# Mutational analysis of an antibody Fv against the bacterial ribonuclease P protein

An arginine on a β-strand of the bacterial ribonuclease P protein component is the most distinctive residue of this binding site, where it meets both chains of an antibody Fv. All structures and binding changes described here come from a computational model that assesses predicted interfaces, and none is measured.

Target sequence: MPRRARLGRGTELTACWEEGRKLRTPSLDLAWRANQAGHPRLGIVVPRFQQTAVARNRLRRRLREVLRRGPLHTLPPVDLVVRAKRTAYAASFAVLRAELTEATARIA

Starting design: VH: QVQLVQSGAEVKKPGASVKVSCKASGYTSTDYDINWVRQAPGQGLEWMGDISTKDGSTQYDKKFQGRVTMTRDTSISTAYMELSRLRSDDTAVYYCARSNVKRRRLGKFPVWGQGTTVTVSS VL: DIQMTQSPSFLSASVGDRVTITCRASQGVSNGLAWYQQKPEKAPKRLIYAASNLQSGVPSRFSGSGSGTEFTLTISSLQPEDFATYYCQQNEWYPYTFGQGTKLEIK

A model of the two together, with the target as the first chain:
Amino acid sequence: MPRRARLGRGTELTACWEEGRKLRTPSLDLAWRANQAGHPRLGIVVPRFQQTAVARNRLRRRLREVLRRGPLHTLPPVDLVVRAKRTAYAASFAVLRAELTEATARIA
Amino acid sequence: QVQLVQSGAEVKKPGASVKVSCKASGYTSTDYDINWVRQAPGQGLEWMGDISTKDGSTQYDKKFQGRVTMTRDTSISTAYMELSRLRSDDTAVYYCARSNVKRRRLGKFPVWGQGTTVTVSS
Amino acid sequence: DIQMTQSPSFLSASVGDRVTITCRASQGVSNGLAWYQQKPEKAPKRLIYAASNLQSGVPSRFSGSGSGTEFTLTISSLQPEDFATYYCQQNEWYPYTFGQGTKLEIK
Repeated sequence: MPRRARLGRGTELTACWEEGRKLRTPSLDLAWRANQAGHPRLGIVVPRFQQTAVARNRLRRRLREVLRRGPLHTLPPVDLVVRAKRTAYAASFAVLRAELTEATARIA
Repeated sequence: QVQLVQSGAEVKKPGASVKVSCKASGYTSTDYDINWVRQAPGQGLEWMGDISTKDGSTQYDKKFQGRVTMTRDTSISTAYMELSRLRSDDTAVYYCARSNVKRRRLGKFPVWGQGTTVTVSS
Repeated sequence: DIQMTQSPSFLSASVGDRVTITCRASQGVSNGLAWYQQKPEKAPKRLIYAASNLQSGVPSRFSGSGSGTEFTLTISSLQPEDFATYYCQQNEWYPYTFGQGTKLEIK
């Protein structure tokens, strides 16, 4: 994922949760707000939930790949934070893709 | 101080569209959302979606996605909800309600419009 | 989507009674919960916001409590003007969802 498309500052992440619109799916929590960057910026949060570092990094990579392949190209200029719930660790790639596709379509 | 005044009752045939307006008065801030909620006769409240008056961004309940369009005209402090391909089960009172974006701790929907009755009959 | 379930759906009570209405969320909504009163042919009126905060101008006999998934609206001493339909609403997570309502009638 391009560096420009990454949401990097903790204050920007917090602003999405506190001031943005929020959506919940079976595996994910999403928060977003319009930005001034002119393009989507993404933050991915994967809490540990007593999982291994390998499992956590795998989940982060899967979420990033789903977003990069589809939603990143169709989103309006928003800051979007995707936070994995515990159930996301057990979700298939197809399930995560379906949830993110449906959820981000509601953002448009 | 803030009031939301909605357009008048509408009678429509199935297949038509309806556009309901919601004019804000008594307050000049543009940093708020207008929510649309409907209530069929004898039924409960159903959230349809919202629109940011600041930037025009929308969020729709999936039930209405593809049939509803929410817009606003900031020059006259008015929000609009348009519902297309009307069916008899779209007969309801349609309410607008205001939410402050920056004052989330004050809760949502403190101010409601008076409601607009839309009747869809053949 | 988060389903809100109110209990009871109907309630018959007398003036002076203490009335309790409960609302359960299918998932946690923190304190993003409001209570509304609706009289026939009128728009809903907000009574309680953020689970427990009394709206300005609402009588102190109304109170709200709870967080997460379980919430309660209490009317400490029922008055004649309190006969109405009451709704809870979660407004933490889109789509915002309402309970099915509780119709409070005079006995």

Binder residues are marked HC (heavy chain) or LC (light chain) and are numbered sequentially along each chain, not by an antibody scheme. Residues without a chain label belong to the target.

In the starting complex, that arginine, Arg21, forms salt bridges with HC Asp33 and HC Asp50 and hydrogen bonds with HC Ser57 and LC Tyr94. Next along the strand, Lys22 pairs with LC Glu92, while LC Trp93 lies across Lys22, Leu23 and Arg24. HC Gln59 rests against Trp32 and the helical residue Arg106. Each design is built from, and compared with, the best one so far, called the baseline. The starting design is the first baseline.

## 1. LC E92F/W93F

LC E92F/W93F is evaluated for its effect on binding, and the computed call is strongly unfavorable. In the baseline, LC Glu92 of CDR-L3 forms a salt bridge with Lys22, and LC Trp93 contacts Trp17, Lys22, Leu23, Arg24 and Asp29. The phenylalanines remove a complementary charge and shrink the aromatic surface. The mutant cannot be placed reliably on the target, so its contacts are unknown, and this design does not separate the effects of the two mutations.

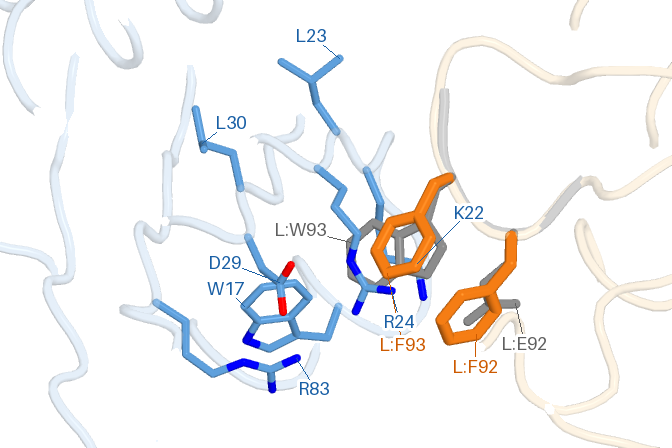
LC E92F/W93F is overlaid on the baseline pose near Lys22, Leu23 and Arg24, with old side chains in gray, new ones in orange and target residues in blue. Throughout, dashed lines are the polar contacts of just the one model drawn; only those that persist from model to model count as bonds in the text.

## 2. LC W93F

The predicted annotation for LC W93F alone is strongly affinity-reducing. Even with LC Glu92 retained, no dependable binding arrangement emerges. Phenylalanine has less surface than tryptophan and lacks its polar ring NH, which suggests that an aromatic ring as such is not enough for this patch of mixed nonpolar and charged residues.

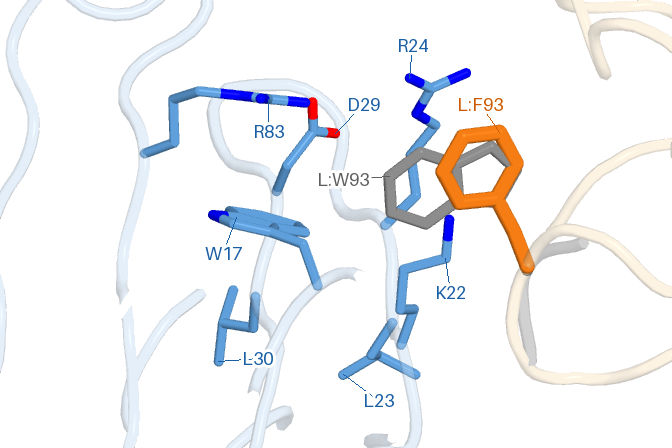
LC W93F is superimposed on the baseline pose beside Trp17, Lys22, Leu23, Arg24 and Asp29.

## 3. HC F109S/LC Y94I

When HC F109S/LC Y94I is introduced into the baseline, predicted binding holds steady. HC position 109, in CDR-H3, makes no persistent target contact with either side chain. In CDR-L3, LC Ile94 gives up the tyrosine's hydrogen bond to Arg21 and its packing against Lys22, and LC Trp93 loses contact with Trp17. The isoleucine still touches Arg21 and Trp32 and keeps the backbone-to-backbone hydrogen bond with Lys22, which may explain the tolerance. Neither mutation is carried forward.

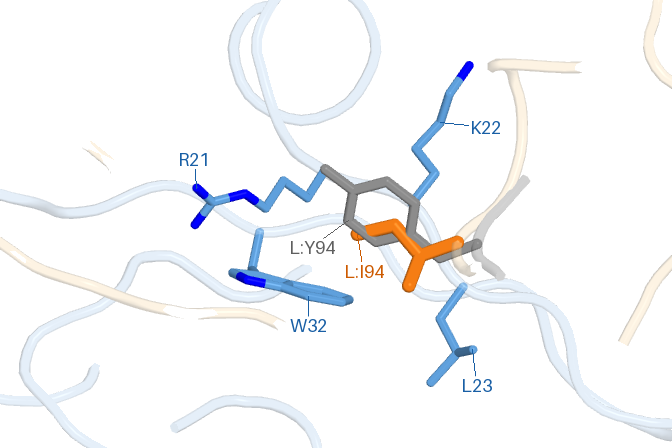
LC Y94I is shown with Arg21, Lys22, Leu23 and Trp32.

## 4. HC S57D/LC G28Q

For HC S57D/LC G28Q, the modelled effect on binding is highly unfavorable. HC Ser57 in CDR-H2 originally hydrogen-bonds to Arg21 through both backbone and side chain, and the backbone of LC Gly28 in CDR-L1 bonds to Arg24. The mutant's position on the target is uncertain. Aspartate complements arginine in charge but may not reproduce the serine's geometry, and glutamine may restrict a backbone shape that glycine allows. Either mutation could be responsible.

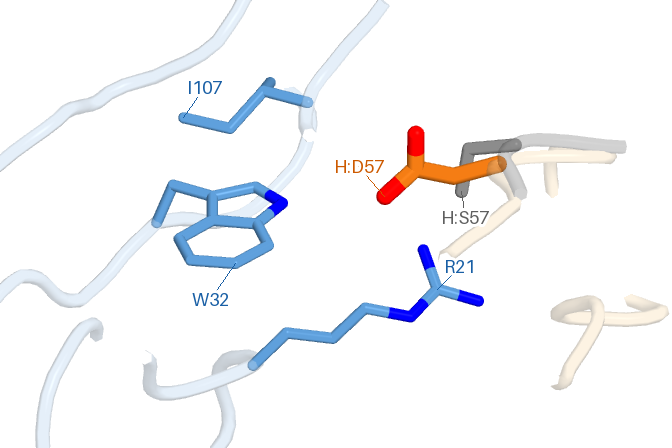
HC S57D is laid onto the baseline pose near Arg21, Trp32 and Ile107.

## 5. HC S52T

HC S52T is annotated as affinity-reducing in the prediction. HC Ser52, in CDR-H2, only grazes Arg21, and the threonine mutant yields no well-defined complex. The added methyl group may crowd the loop around the arginine, although the contacts do not establish a cause.

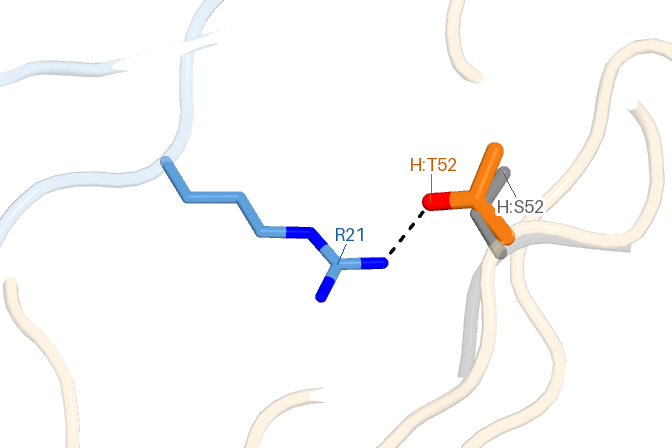
HC S52T is shown next to Arg21.

## 6. HC D50E/LC W93Y

With HC D50E/LC W93Y in place, computed binding stays about level. HC Glu50, in CDR-H2, preserves the aspartate's salt bridge with Arg21. LC Tyr93 loses the tryptophan's contacts with Trp17 and Asp29 but still covers Lys22, Leu23 and Arg24, and it adds a hydrogen bond to Arg24. Elsewhere, HC Gln59 trades contact with Trp32 for a hydrogen bond to the Arg106 backbone.

A polar group on the ring may be why tyrosine is tolerated where phenylalanine is not, though the accompanying mutation could also compensate. The baseline is unchanged.

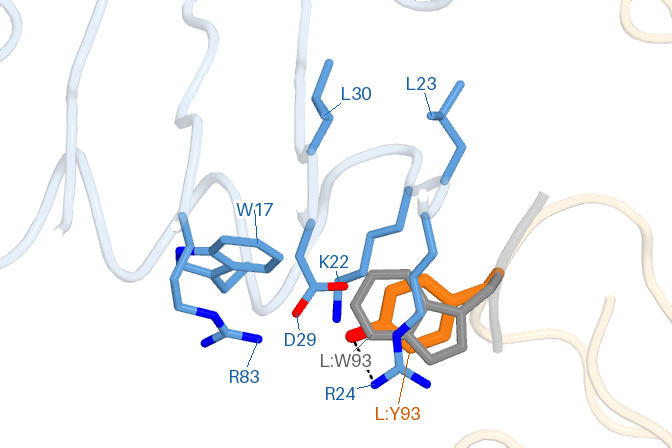
LC W93Y is shown among Trp17, Lys22, Leu23, Arg24 and Asp29.

## 7. HC S52T/LC Y94R

Evaluation of HC S52T/LC Y94R returns an unfavorable binding prediction. The baseline has HC Ser52 at the edge of Arg21 and LC Tyr94 against Arg21, Lys22 and Trp32, but the mutant's contacts cannot be assigned with confidence. An arginine beside Arg21 and Lys22 could be repelled. However, HC S52T is already detrimental alone, so the loss cannot be pinned on LC Y94R.

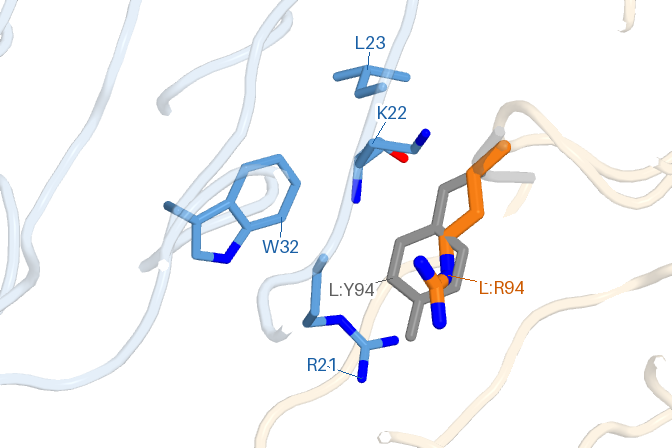
LC Y94R is shown beside Arg21, Lys22, Leu23 and Trp32.

## 8. HC D55S/V101H

The computed annotation for HC D55S/V101H is affinity-enhancing. In CDR-H3, HC Val101 only brushes the helical residue Glu19, whereas histidine hydrogen-bonds to its backbone, something a valine side chain cannot do. HC position 55, in CDR-H2, loses a negative charge and remains in marginal contact with Ala34. LC Trp93 no longer touches Trp17. The new hydrogen bond is a plausible contributor, but the gain belongs to the pair, and both mutations enter the baseline.

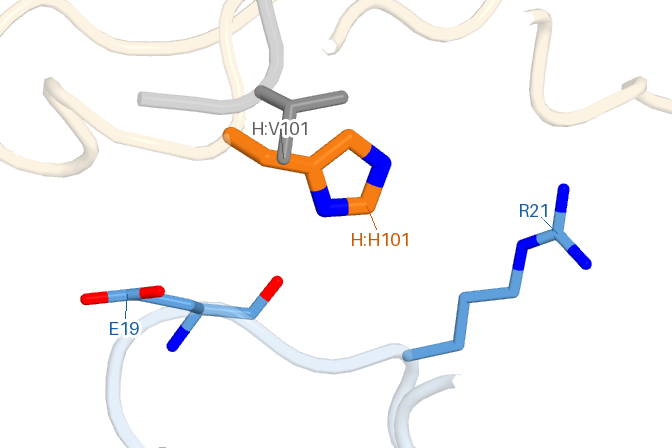
HC V101H is shown with Glu19 and Arg21.

## 9. HC Q59M/LC Y94I

When HC Q59M/LC Y94I is added to the new baseline, predicted binding improves greatly. HC Gln59 of CDR-H2 contacts Arg21 and Trp32 in that baseline, while the methionine lies against Trp32, Arg106 and Ile107. Its flexible, nonpolar side chain plausibly suits a surface made of an indole ring, an isoleucine and an arginine's aliphatic stem.

LC Ile94 keeps the tyrosine's backbone hydrogen bond with Lys22 and adds packing against Arg21, which the tyrosine lacks in this background. The backbone of HC Tyr60 gains a hydrogen bond to Arg106, and HC Asp33 loses its salt bridge with Arg21. Both mutations are carried forward.

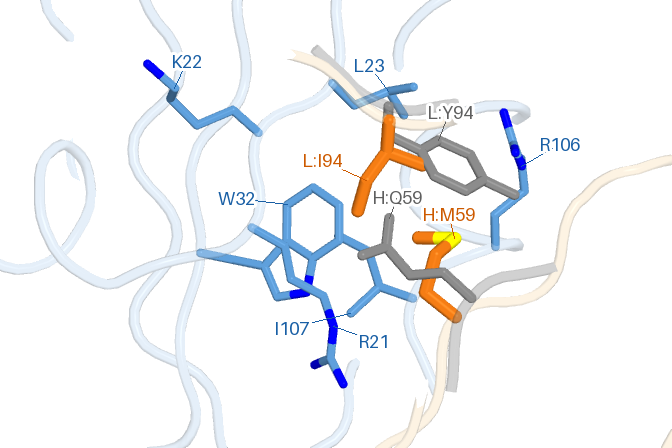
HC Q59M/LC Y94I is shown with Arg21, Lys22, Trp32, Arg106 and Ile107.

## 10. LC I94W

The call on LC I94W is strongly unfavorable for modelled binding. The backbone hydrogen bond with Lys22 survives, but the tryptophan contacts Leu23 and Arg106 instead of Arg21. Since both isoleucine and tyrosine are accommodated here, the larger indole may be too bulky to sit beside Arg21.

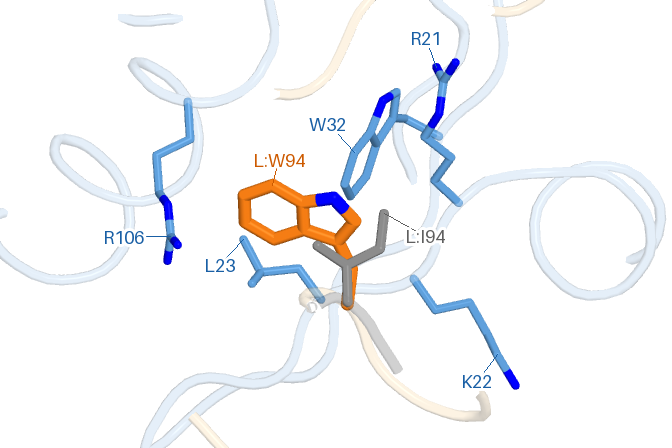
LC I94W is shown among Arg21, Lys22, Leu23, Trp32 and Arg106.

## 11. HC S55G

HC S55G is predicted to be affinity-neutral. The serine's faint contact with Ala34 disappears, and the salt bridge between HC Asp33 and Arg21 returns. The serine side chain thus appears to contribute little at this peripheral position. With no gain from glycine, the baseline keeps HC Ser55.

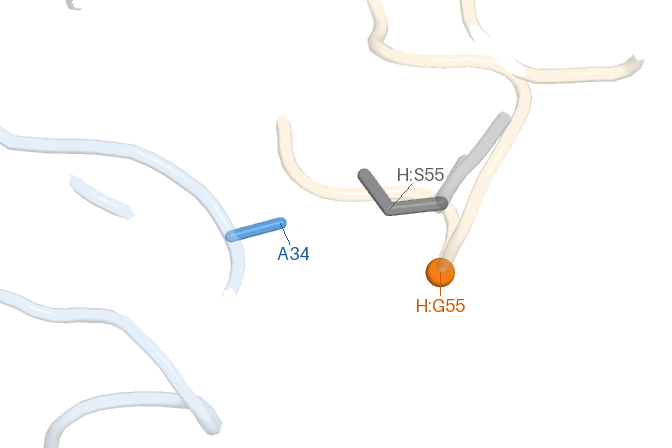
HC S55G is shown near Ala34.

## 12. HC H101V/LC I94Y

When HC H101V/LC I94Y restores two starting residues, expected binding holds steady. HC His101 only skims Glu18 and Glu19 in this baseline, and valine likewise skims Glu19. LC Tyr94 retains the isoleucine's contacts, adds a hydrogen bond to Arg21 and rests against Lys22 and Trp32.

This design differs from the start only by HC D55S/Q59M, so that pair appears sufficient for the gains so far, and the histidine's hydrogen bond in design 8 is not required. The baseline retains HC His101 and LC Ile94.

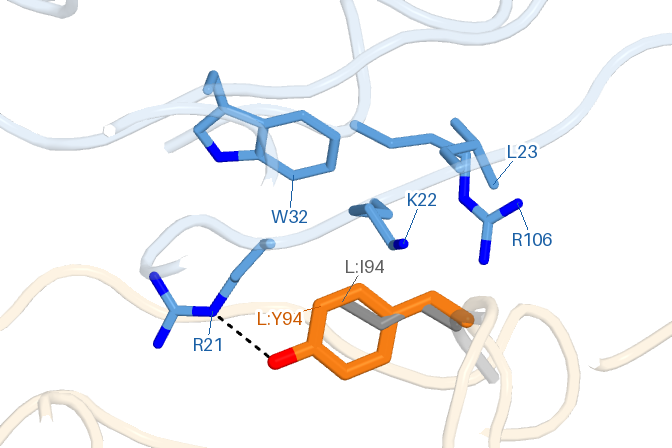
LC I94Y is shown with Arg21, Lys22, Leu23, Trp32 and Arg106.

## 13. HC D50S/T58Q

HC D50S/T58Q receives a strongly unfavorable call for predicted binding. Both positions lie in CDR-H2. HC Ser50 replaces the salt bridge to Arg21 with a glancing contact, and HC Ser57 loses its side-chain hydrogen bond to the same arginine, although HC Asp33 regains its salt bridge. HC position 58 stays peripheral, lightly touching Arg106 and Ala108 and exchanging Arg21 for Ile107. Loss of the acid at HC position 50 is the likelier cause, consistent with the tolerance of glutamate there, but it is not tested alone.

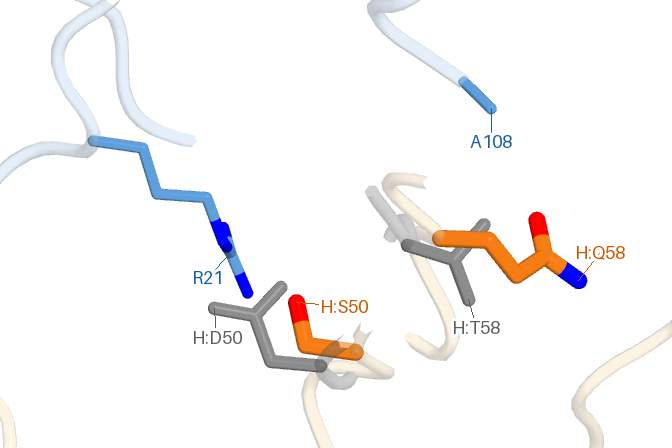
HC D50S/T58Q is shown with Arg21 and Ala108.

## 14. HC D33M

The modelled annotation for HC D33M is affinity-enhancing. HC Asp33, in CDR-H1, has no stable target contact in the baseline, and methionine makes only slight contact with Arg21, so the contacts explain little of the gain. One possibility is that, with HC Asp50 already paired to Arg21, an inconsistently paired carboxylate costs more to remove from water than it returns. The mutation joins the baseline.

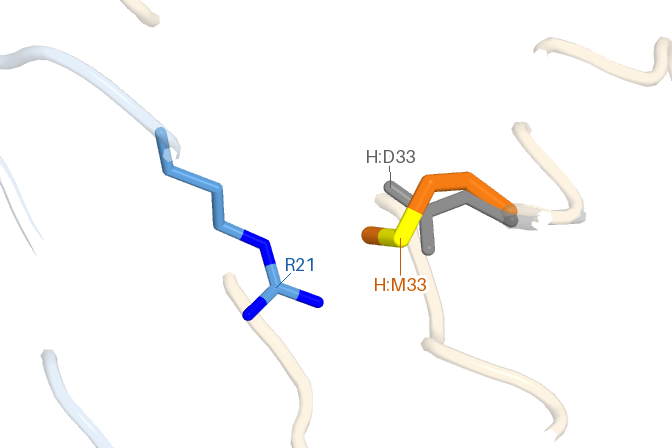
HC D33M is shown beside Arg21.

## 15. LC W93D

When LC W93D is introduced, predicted binding declines sharply. The aspartate forms a salt bridge with Arg24 but forfeits the tryptophan's packing across Lys22, Leu23, Arg24 and Asp29. The backbone hydrogen bond from HC Tyr60 to Arg106 is also lost. A charge pair apparently cannot replace broad ring contact here, and the baseline keeps LC Trp93.

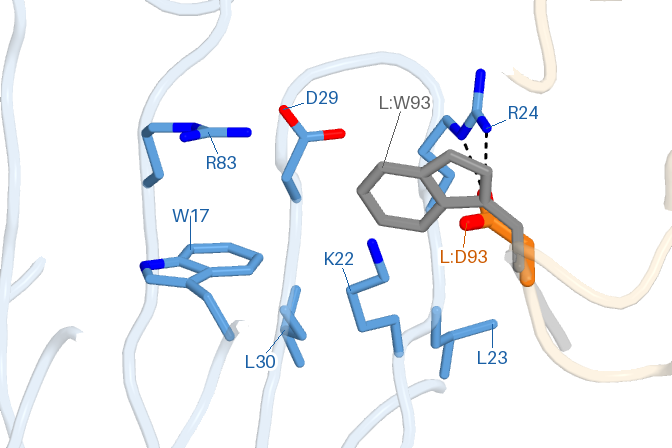
LC W93D is shown with Lys22, Leu23, Arg24 and Asp29.

## Final design and target preferences

Design 14 is the best overall. It carries HC D33M/D55S/Q59M/V101H and LC Y94I, has a confidently modelled interface, and is predicted to bind far better than the starting design.

Final design: VH: QVQLVQSGAEVKKPGASVKVSCKASGYTSTDYMINWVRQAPGQGLEWMGDISTKSGSTMYDKKFQGRVTMTRDTSISTAYMELSRLRSDDTAVYYCARSNHKRRRLGKFPVWGQGTTVTVSS VL: DIQMTQSPSFLSASVGDRVTITCRASQGVSNGLAWYQQKPEKAPKRLIYAASNLQSGVPSRFSGSGSGTEFTLTISSLQPEDFATYYCQQNEWIPYTFGQGTKLEIK

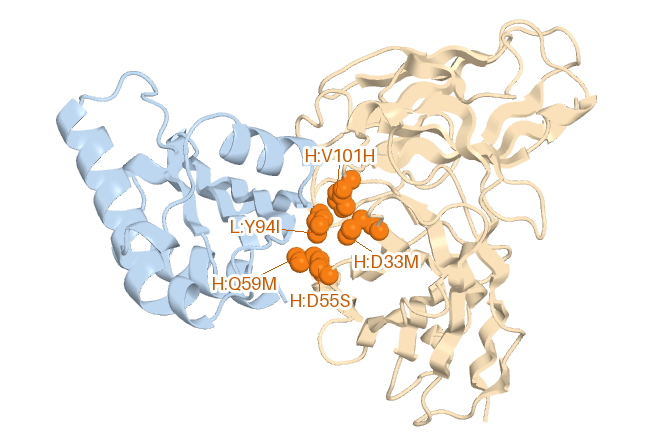
The whole final complex is shown with the target in pale blue, the binder in pale orange and the side chains that differ from the start as orange spheres.

The predictions favor a binder that holds Arg21 with an acid at HC position 50 and hydrogen bonds from HC Ser57. Along the same strand, they favor a large ring with a polar group at LC position 93, namely tryptophan or possibly tyrosine. LC position 94 accepts isoleucine or tyrosine, with its backbone bonded to Lys22. The final interface also keeps LC Glu92 paired with Lys22 and LC Gly28 bonded to Arg24, although neither is tested alone.

The highest-ranked designs place methionine at HC position 59, against Trp32 and Arg106, and a small neutral residue at HC position 55. Methionine is preferred to aspartate at HC position 33, while HC position 101 appears to accept valine or histidine.

The predictions argue against phenylalanine or aspartate at LC position 93, tryptophan at LC position 94 and threonine at HC position 52. With less certainty, because the evidence comes from paired mutations, they also argue against removing the charge at HC position 50 or putting aspartate at HC position 57. Although the site is rich in basic residues, the predictions favor a well-placed acid supported by close packing over simply adding negative charge.